A proline set in a helix, with a serine and a threonine following it, marks the binding site on the Listeria HTH-type transcriptional regulator ImmR.

Target sequence: MAKLSERLKFLREKKNWSKVQTAKYLGLKAPSTYGNWEYGLREPDLEMVAKIALLYGVSIDYLLGENDLPTYELLHHKTSPDISIYIEAICDKLKTQTDLFLGKKELSEATQEYLVESLHFSLKQAEKLNKL

Starting minibinder, 77 residues: SRDRYKGLNREERREVKDEFKERYREVKRRRGGGDREEDDRQDDRYLDELFEEIDEEFGEEEYDEVLDEMYDRFMAL

All structures and binding effects described here are computed, and experiments might show otherwise.

In the starting complex, binder helices 2 and 3 meet around target Pro31 and Ser32. Helix 2 also reaches target Ser18, Lys19, Val20 and Lys24 at one end and Tyr39 at the other, while helix 1 touches target Tyr39 and Leu41. Each mutant is made from, and compared with, the best binder so far, called the template.

Changing arginine 73 to aspartate, in helix 3, is predicted to stabilize the complex greatly. Arginine only grazes target Ala30 and Thr33, whereas aspartate rests against Ser32 and hydrogen bonds to Ser32, Thr33 and the Thr33 backbone. A short acceptor probably suits these hydroxyl and backbone groups better than a long cation does. This mutant becomes the template.

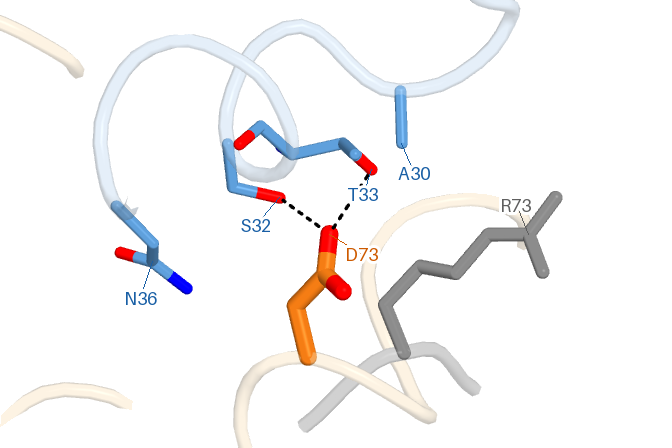
Arginine 73 to aspartate, with the old side chain in gray, the new one in orange, and target Ala30, Ser32, Thr33 and Asn36 in blue. Here and below, any dashes link polar atoms that lie close in one sampled model; the text goes by what most predictions agree on, which may be fewer bonds.

Aspartate 73 to asparagine, together with leucine 77 to glutamine, is predicted to be neutral. Asn73 still hydrogen bonds to target Ser32 and Thr33, which suggests that a negative charge is not essential here. At the binder's C-terminus, Gln77 gives up only a marginal contact with target Arg42. The template is unchanged.

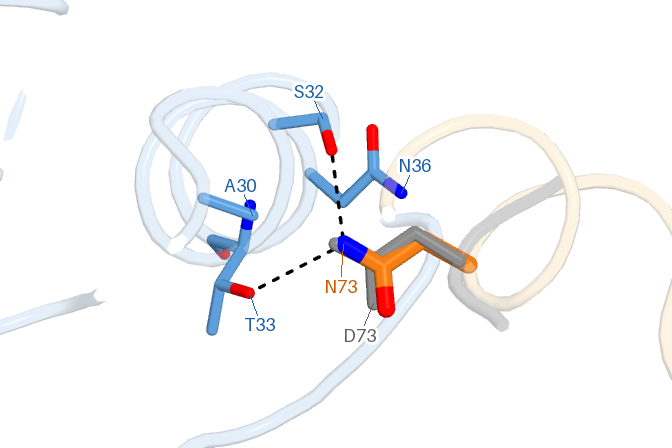
Aspartate 73 to asparagine, beside target Ala30, Ser32, Thr33 and Asn36.

The mutant with leucine 50 to glycine, in helix 2, is a far poorer predicted binder and is dropped. Leucine lies against target Pro31 and Ser32, but the mutant cannot be placed reliably on the target. Glycine removes the nonpolar side chain and may also loosen the helix.

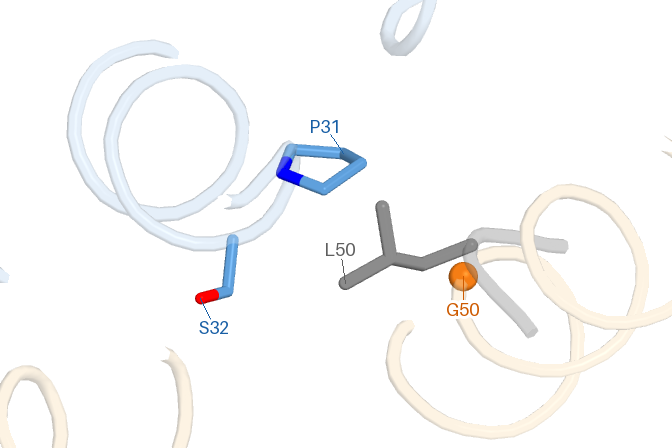
Leucine 50 to glycine, with target Pro31 and Ser32.

Changing glutamate 53 to phenylalanine, also in helix 2, is predicted to impair binding severely. Glutamate forms a salt bridge with target Lys19 and hydrogen bonds to the backbone of Lys19 and Val20. The mutant's binding geometry is uncertain, but a phenyl ring can supply neither kind of interaction, which probably accounts for the loss. Glu53 stays.

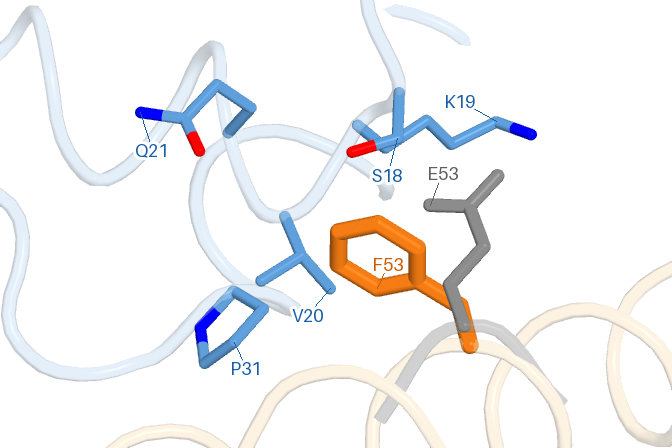
Glutamate 53 to phenylalanine, with the mutant laid onto the template's pose near target Ser18, Lys19 and Val20.

Leucine 50 to valine comes out behind in the prediction. Where leucine covers target Pro31 and Ser32, valine only brushes Ser32, and binder Val66 also loses touch with Pro31. The shorter, beta-branched side chain seems unable to span the gap, so nonpolar character alone appears insufficient. The template keeps leucine.

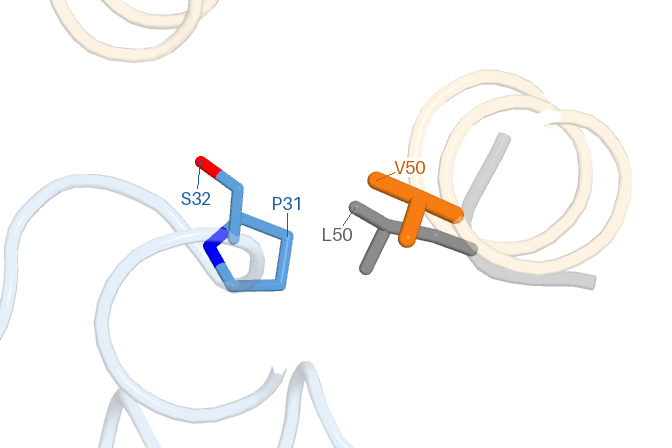
Leucine 50 to valine, with target Pro31 and Ser32.

In helix 3, methionine 70 to histidine is predicted to be strongly deleterious and is not retained. Methionine lies across target Ala30, Pro31 and Ser32. No dependable arrangement emerges for the mutant, so its contacts are unknown, but a rigid, polar ring may fit this surface less well than a flexible, nonpolar chain.

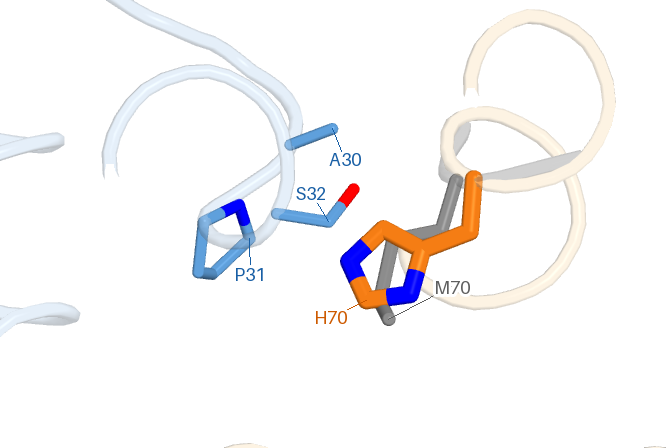
Methionine 70 to histidine, near target Ala30, Pro31 and Ser32.

Glutamate 57 to tryptophan, at the end of helix 2, is predicted to destabilize the complex markedly. Glutamate hydrogen bonds to target Ser18 and touches Val20, while tryptophan spreads over Val20, Gln21 and Lys24 without that bond. Binder Glu53 also loses its salt bridge, and Met70 loses contact with target Ala30 and Pro31. The bulky ring may gain its surface by disturbing the fit elsewhere. Glu57 remains.

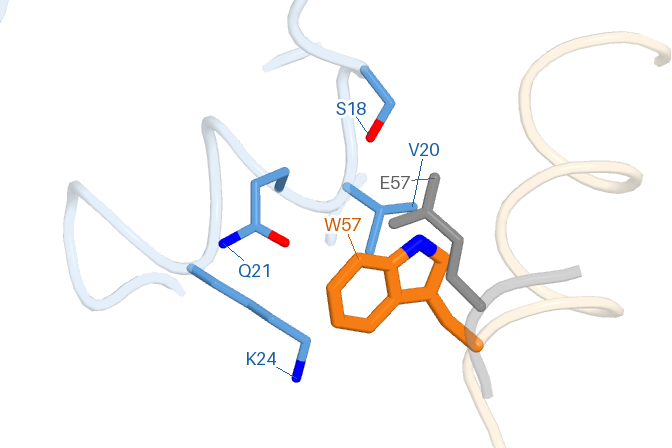
Glutamate 57 to tryptophan, among target Ser18, Val20, Gln21 and Lys24.

Combining phenylalanine 58 to tyrosine with alanine 76 to aspartate is predicted to improve binding. In the loop after helix 2, Tyr58 keeps the ring's contacts with target Val20 and Lys24 but leaves Pro31. In helix 3, Asp76 makes a backbone hydrogen bond to target Arg42, where alanine has no lasting contact. The backbone of binder Gln42 also gains a bond to target Tyr39. The added bonds may explain the gain, though neither change can be credited alone. Both enter the template.

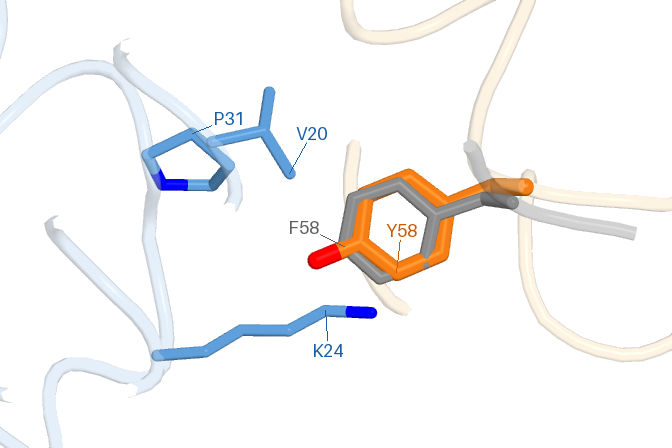
Phenylalanine 58 to tyrosine, with target Val20, Lys24 and Pro31.

A mutant pairing glutamate 57 to leucine with methionine 70 to glutamate comes out far behind in the prediction. Leu57 touches target Val20 and Gln21 but lacks the salt bridge to Lys24 that glutamate makes in this template. Glu70 gains hydrogen bonds to target Ser32, while binder Asp73 loses its own. Neighbouring carboxylates may be competing for the serine, although either change could be responsible. Neither is kept.

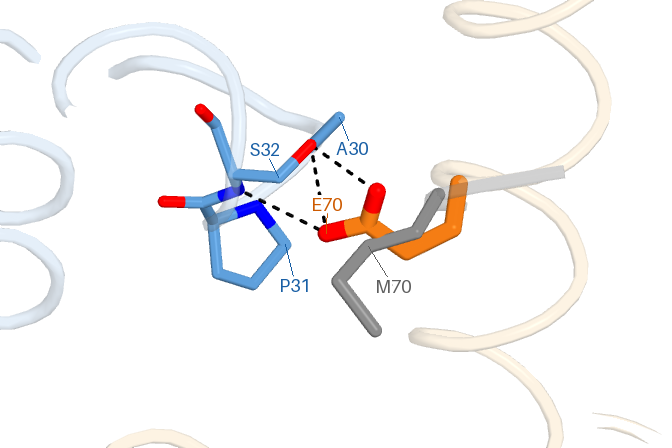
Methionine 70 to glutamate, against target Ala30, Pro31 and Ser32.

Glutamine 42 to phenylalanine with tyrosine 46 to asparagine, both in helix 2, comes out about level in the prediction. Phe42 trades a backbone bond to target Tyr39 for packing against Leu41. Asn46 loses the tyrosine's hydrogen bonds to target Gly35 and Asn36, but still touches Tyr39 and bonds to it through its backbone. New contacts may offset the losses, or Tyr46 may contribute less than its many contacts suggest. The template stands.

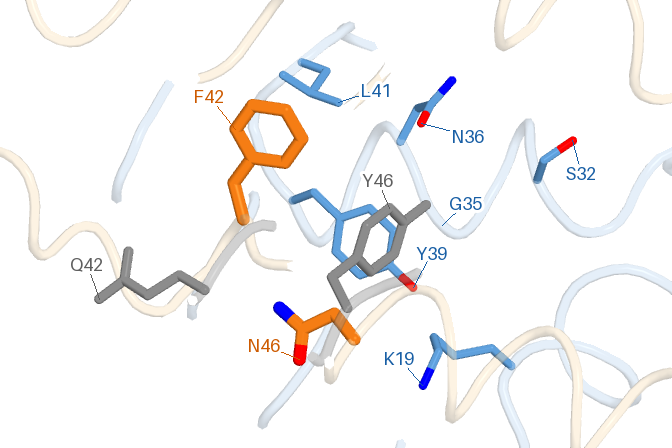
Tyrosine 46 to asparagine and glutamine 42 to phenylalanine, near target Gly35, Asn36, Tyr39 and Leu41.

Aspartate 73 to serine gives a poorer predicted binder. Serine retains a hydrogen bond to target Ser32 but none of the contacts with Thr33. Its lone hydroxyl probably cannot bridge the two residues as the longer, forked aspartate does, and the change is discarded.

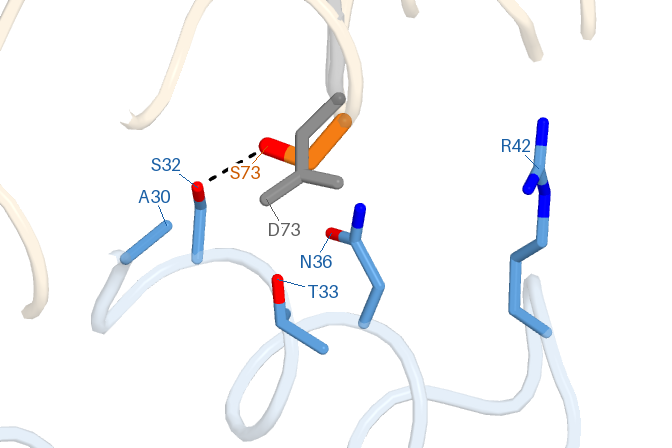
Aspartate 73 to serine, with target Ser32, Thr33, Asn36 and Arg42.

Changing glutamate 49 to leucine, in helix 2, is predicted to impair binding. The salt bridge to target Lys19 disappears, and leucine finds no steady partner on the target. An acidic side chain seems useful near this lysine, and Glu49 is retained.

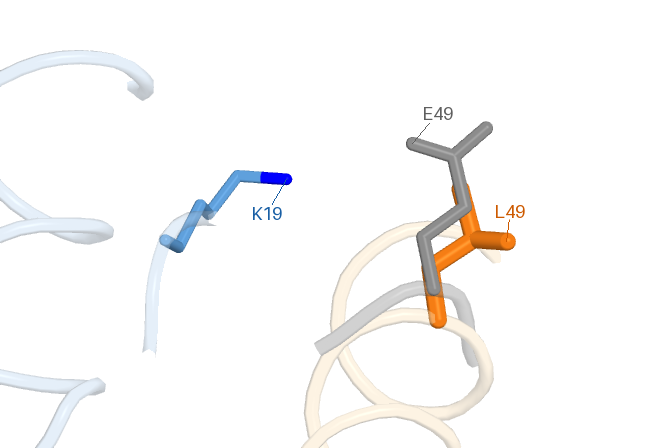
Glutamate 49 to leucine, beside target Lys19.

Together, glutamate 53 to leucine and isoleucine 54 to leucine are predicted to destabilize the complex greatly. Leu54 contacts target Pro31, as isoleucine does. Leu53 touches target Val20 and Pro31 but forfeits the Lys19 salt bridge and the bonds to the target backbone. Position 53 is the likelier cause, given the phenylalanine result there, although this mutant does not separate the changes. Both are set aside.

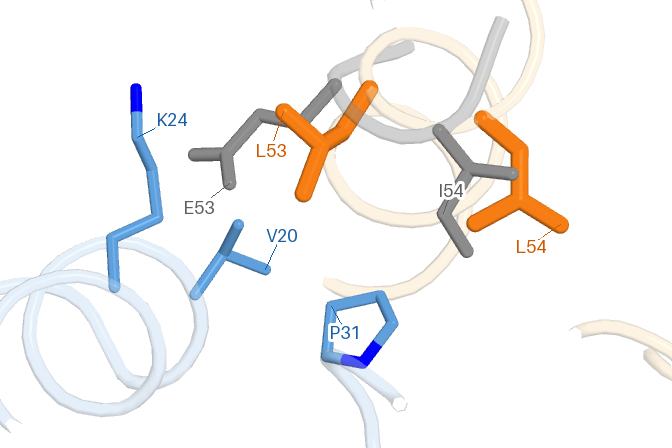
Glutamate 53 to leucine and isoleucine 54 to leucine, with the old binder laid onto the new pose near target Val20, Lys24 and Pro31.

Arginine 31 to glutamine, in helix 1, is predicted to be neutral. Either side chain makes only glancing contact with target Leu41, so this position appears peripheral. The template keeps arginine.

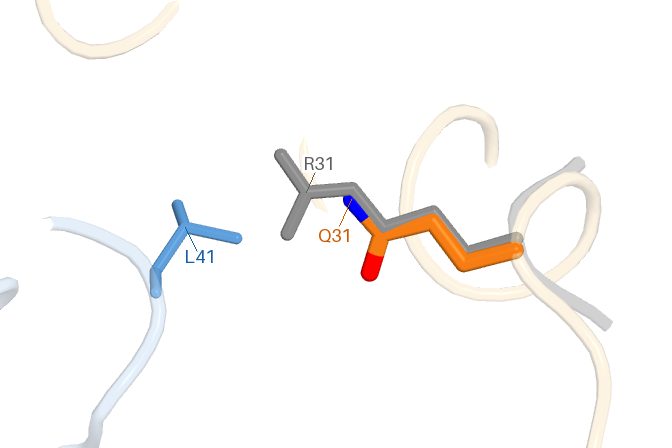
Arginine 31 to glutamine, near target Leu41.

Tyrosine 46 to leucine, combined with leucine 77 to tyrosine, leaves predicted binding about the same and is not carried forward. Like asparagine before it, Leu46 stays against target Tyr39 and loses the bonds to Gly35 and Asn36. Residue 77 shifts from target Leu41 to Arg42. Position 46 again looks tolerant, although compensation by the accompanying change cannot be excluded.

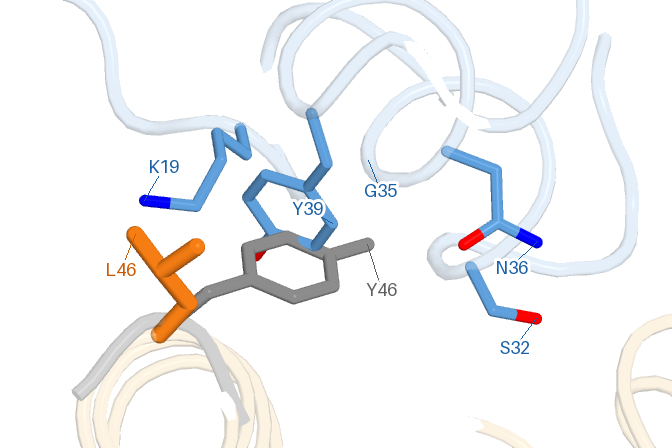
Tyrosine 46 to leucine, with target Lys19, Gly35, Asn36 and Tyr39.

In helix 1, tyrosine 24 to leucine is predicted to be beneficial. Tyrosine touches target Tyr39 and Leu41, whereas leucine touches only Leu41. Elsewhere, the backbone of binder Asp73 gains a hydrogen bond to target Asn36, and binder Leu77 reaches target Arg42. The local contacts do not explain the gain, though a smaller side chain may let the binder settle differently. This mutant becomes the template.

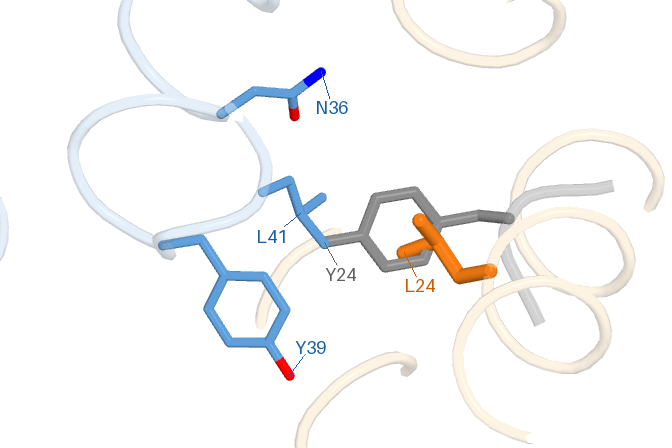
Tyrosine 24 to leucine, near target Asn36, Tyr39 and Leu41.

Aspartate 73 to histidine yields a much poorer predicted binder and is rejected. Histidine still hydrogen bonds to target Ser32 and Thr33, but the packing against Ser32 and the bonds to the Thr33 backbone and Asn36 are lost. Reaching the hydroxyls thus appears insufficient, and the ring may be too large for a space that suits aspartate or asparagine.

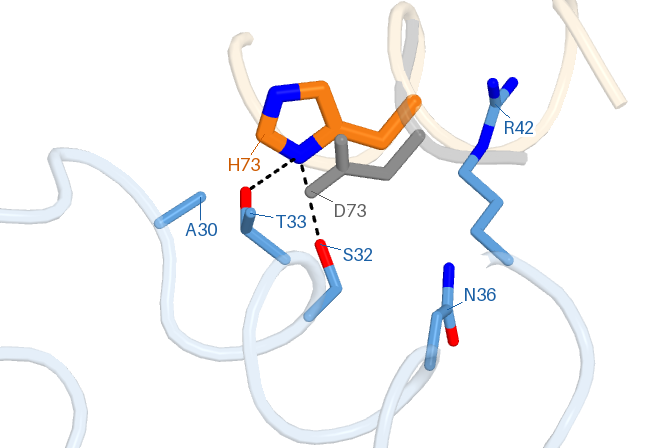
Aspartate 73 to histidine, with target Ser32, Thr33, Asn36 and Arg42.

Leucine 50 to methionine with methionine 70 to leucine is predicted to be deleterious. Leu70 preserves the contacts with target Pro31 and Ser32, but Met50 touches only Ser32, and binder Val66 also parts from Pro31. Thinner coverage of the proline is a plausible cause, as with valine at position 50, but the effects of the two changes are not separated. Neither is adopted.

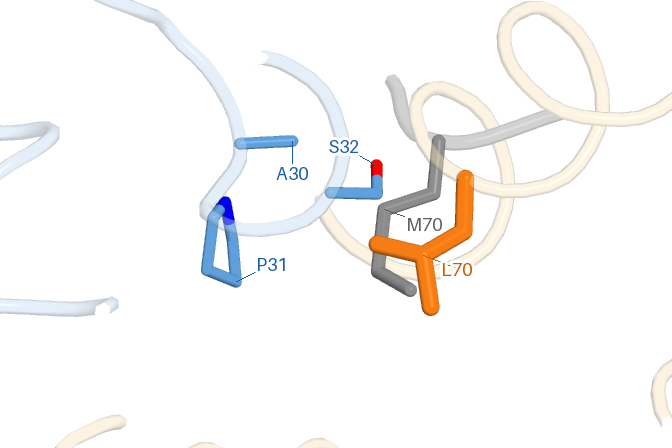
Methionine 70 to leucine, against target Ala30, Pro31 and Ser32.

The best design overall carries tyrosine 24 to leucine, phenylalanine 58 to tyrosine, arginine 73 to aspartate and alanine 76 to aspartate. It is a far better predicted binder than the start, and its interface is modelled with confidence.

Final sequence: SRDRYKGLNREERREVKDEFKERLREVKRRRGGGDREEDDRQDDRYLDELFEEIDEEYGEEEYDEVLDEMYDDFMDL

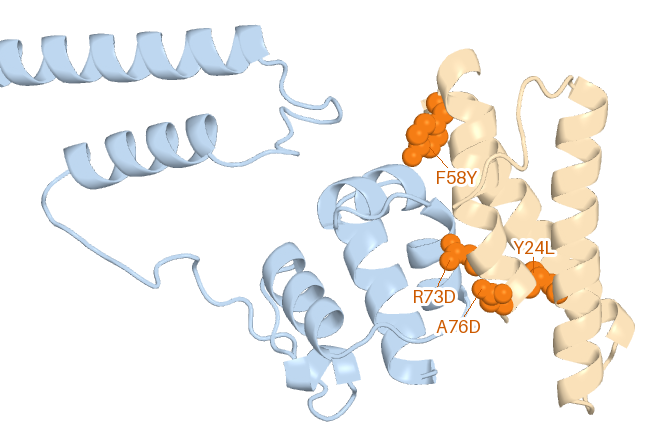
The whole final complex, with the target in pale blue, the binder in pale orange and the side chains that differ from the start as orange spheres.

Against ImmR, the predictions favor nonpolar cover over target Pro31, flanked by closely fitted polar groups. Binder Leu50 and Met70 supply that cover along with Ile54 and Val66. Position 50 does best with the reach and shape of leucine, and position 70 with a flexible nonpolar chain. Beside them, position 73 favors a compact side chain that hydrogen bonds to both target Ser32 and Thr33, namely aspartate or, apparently, asparagine.

Around target Ser18, Lys19 and Lys24, the predictions favor glutamate at binder positions 49, 53 and 57. Glu53 engages both the charge of Lys19 and the adjacent backbone, while the Glu49 salt bridge is not seen in every model. Leucine is preferred to tyrosine at binder position 24, facing target Leu41, and Tyr58 and Asp76 are supported only as a pair. Binder position 31 appears tolerant, as do 42, 46 and 77 on the evidence of double mutants. The changes to avoid are shortening Leu50, placing a polar side chain at 70, making 73 much larger or smaller, and exchanging the interface glutamates at 49, 53 or 57 for hydrophobic residues, even where these add packing.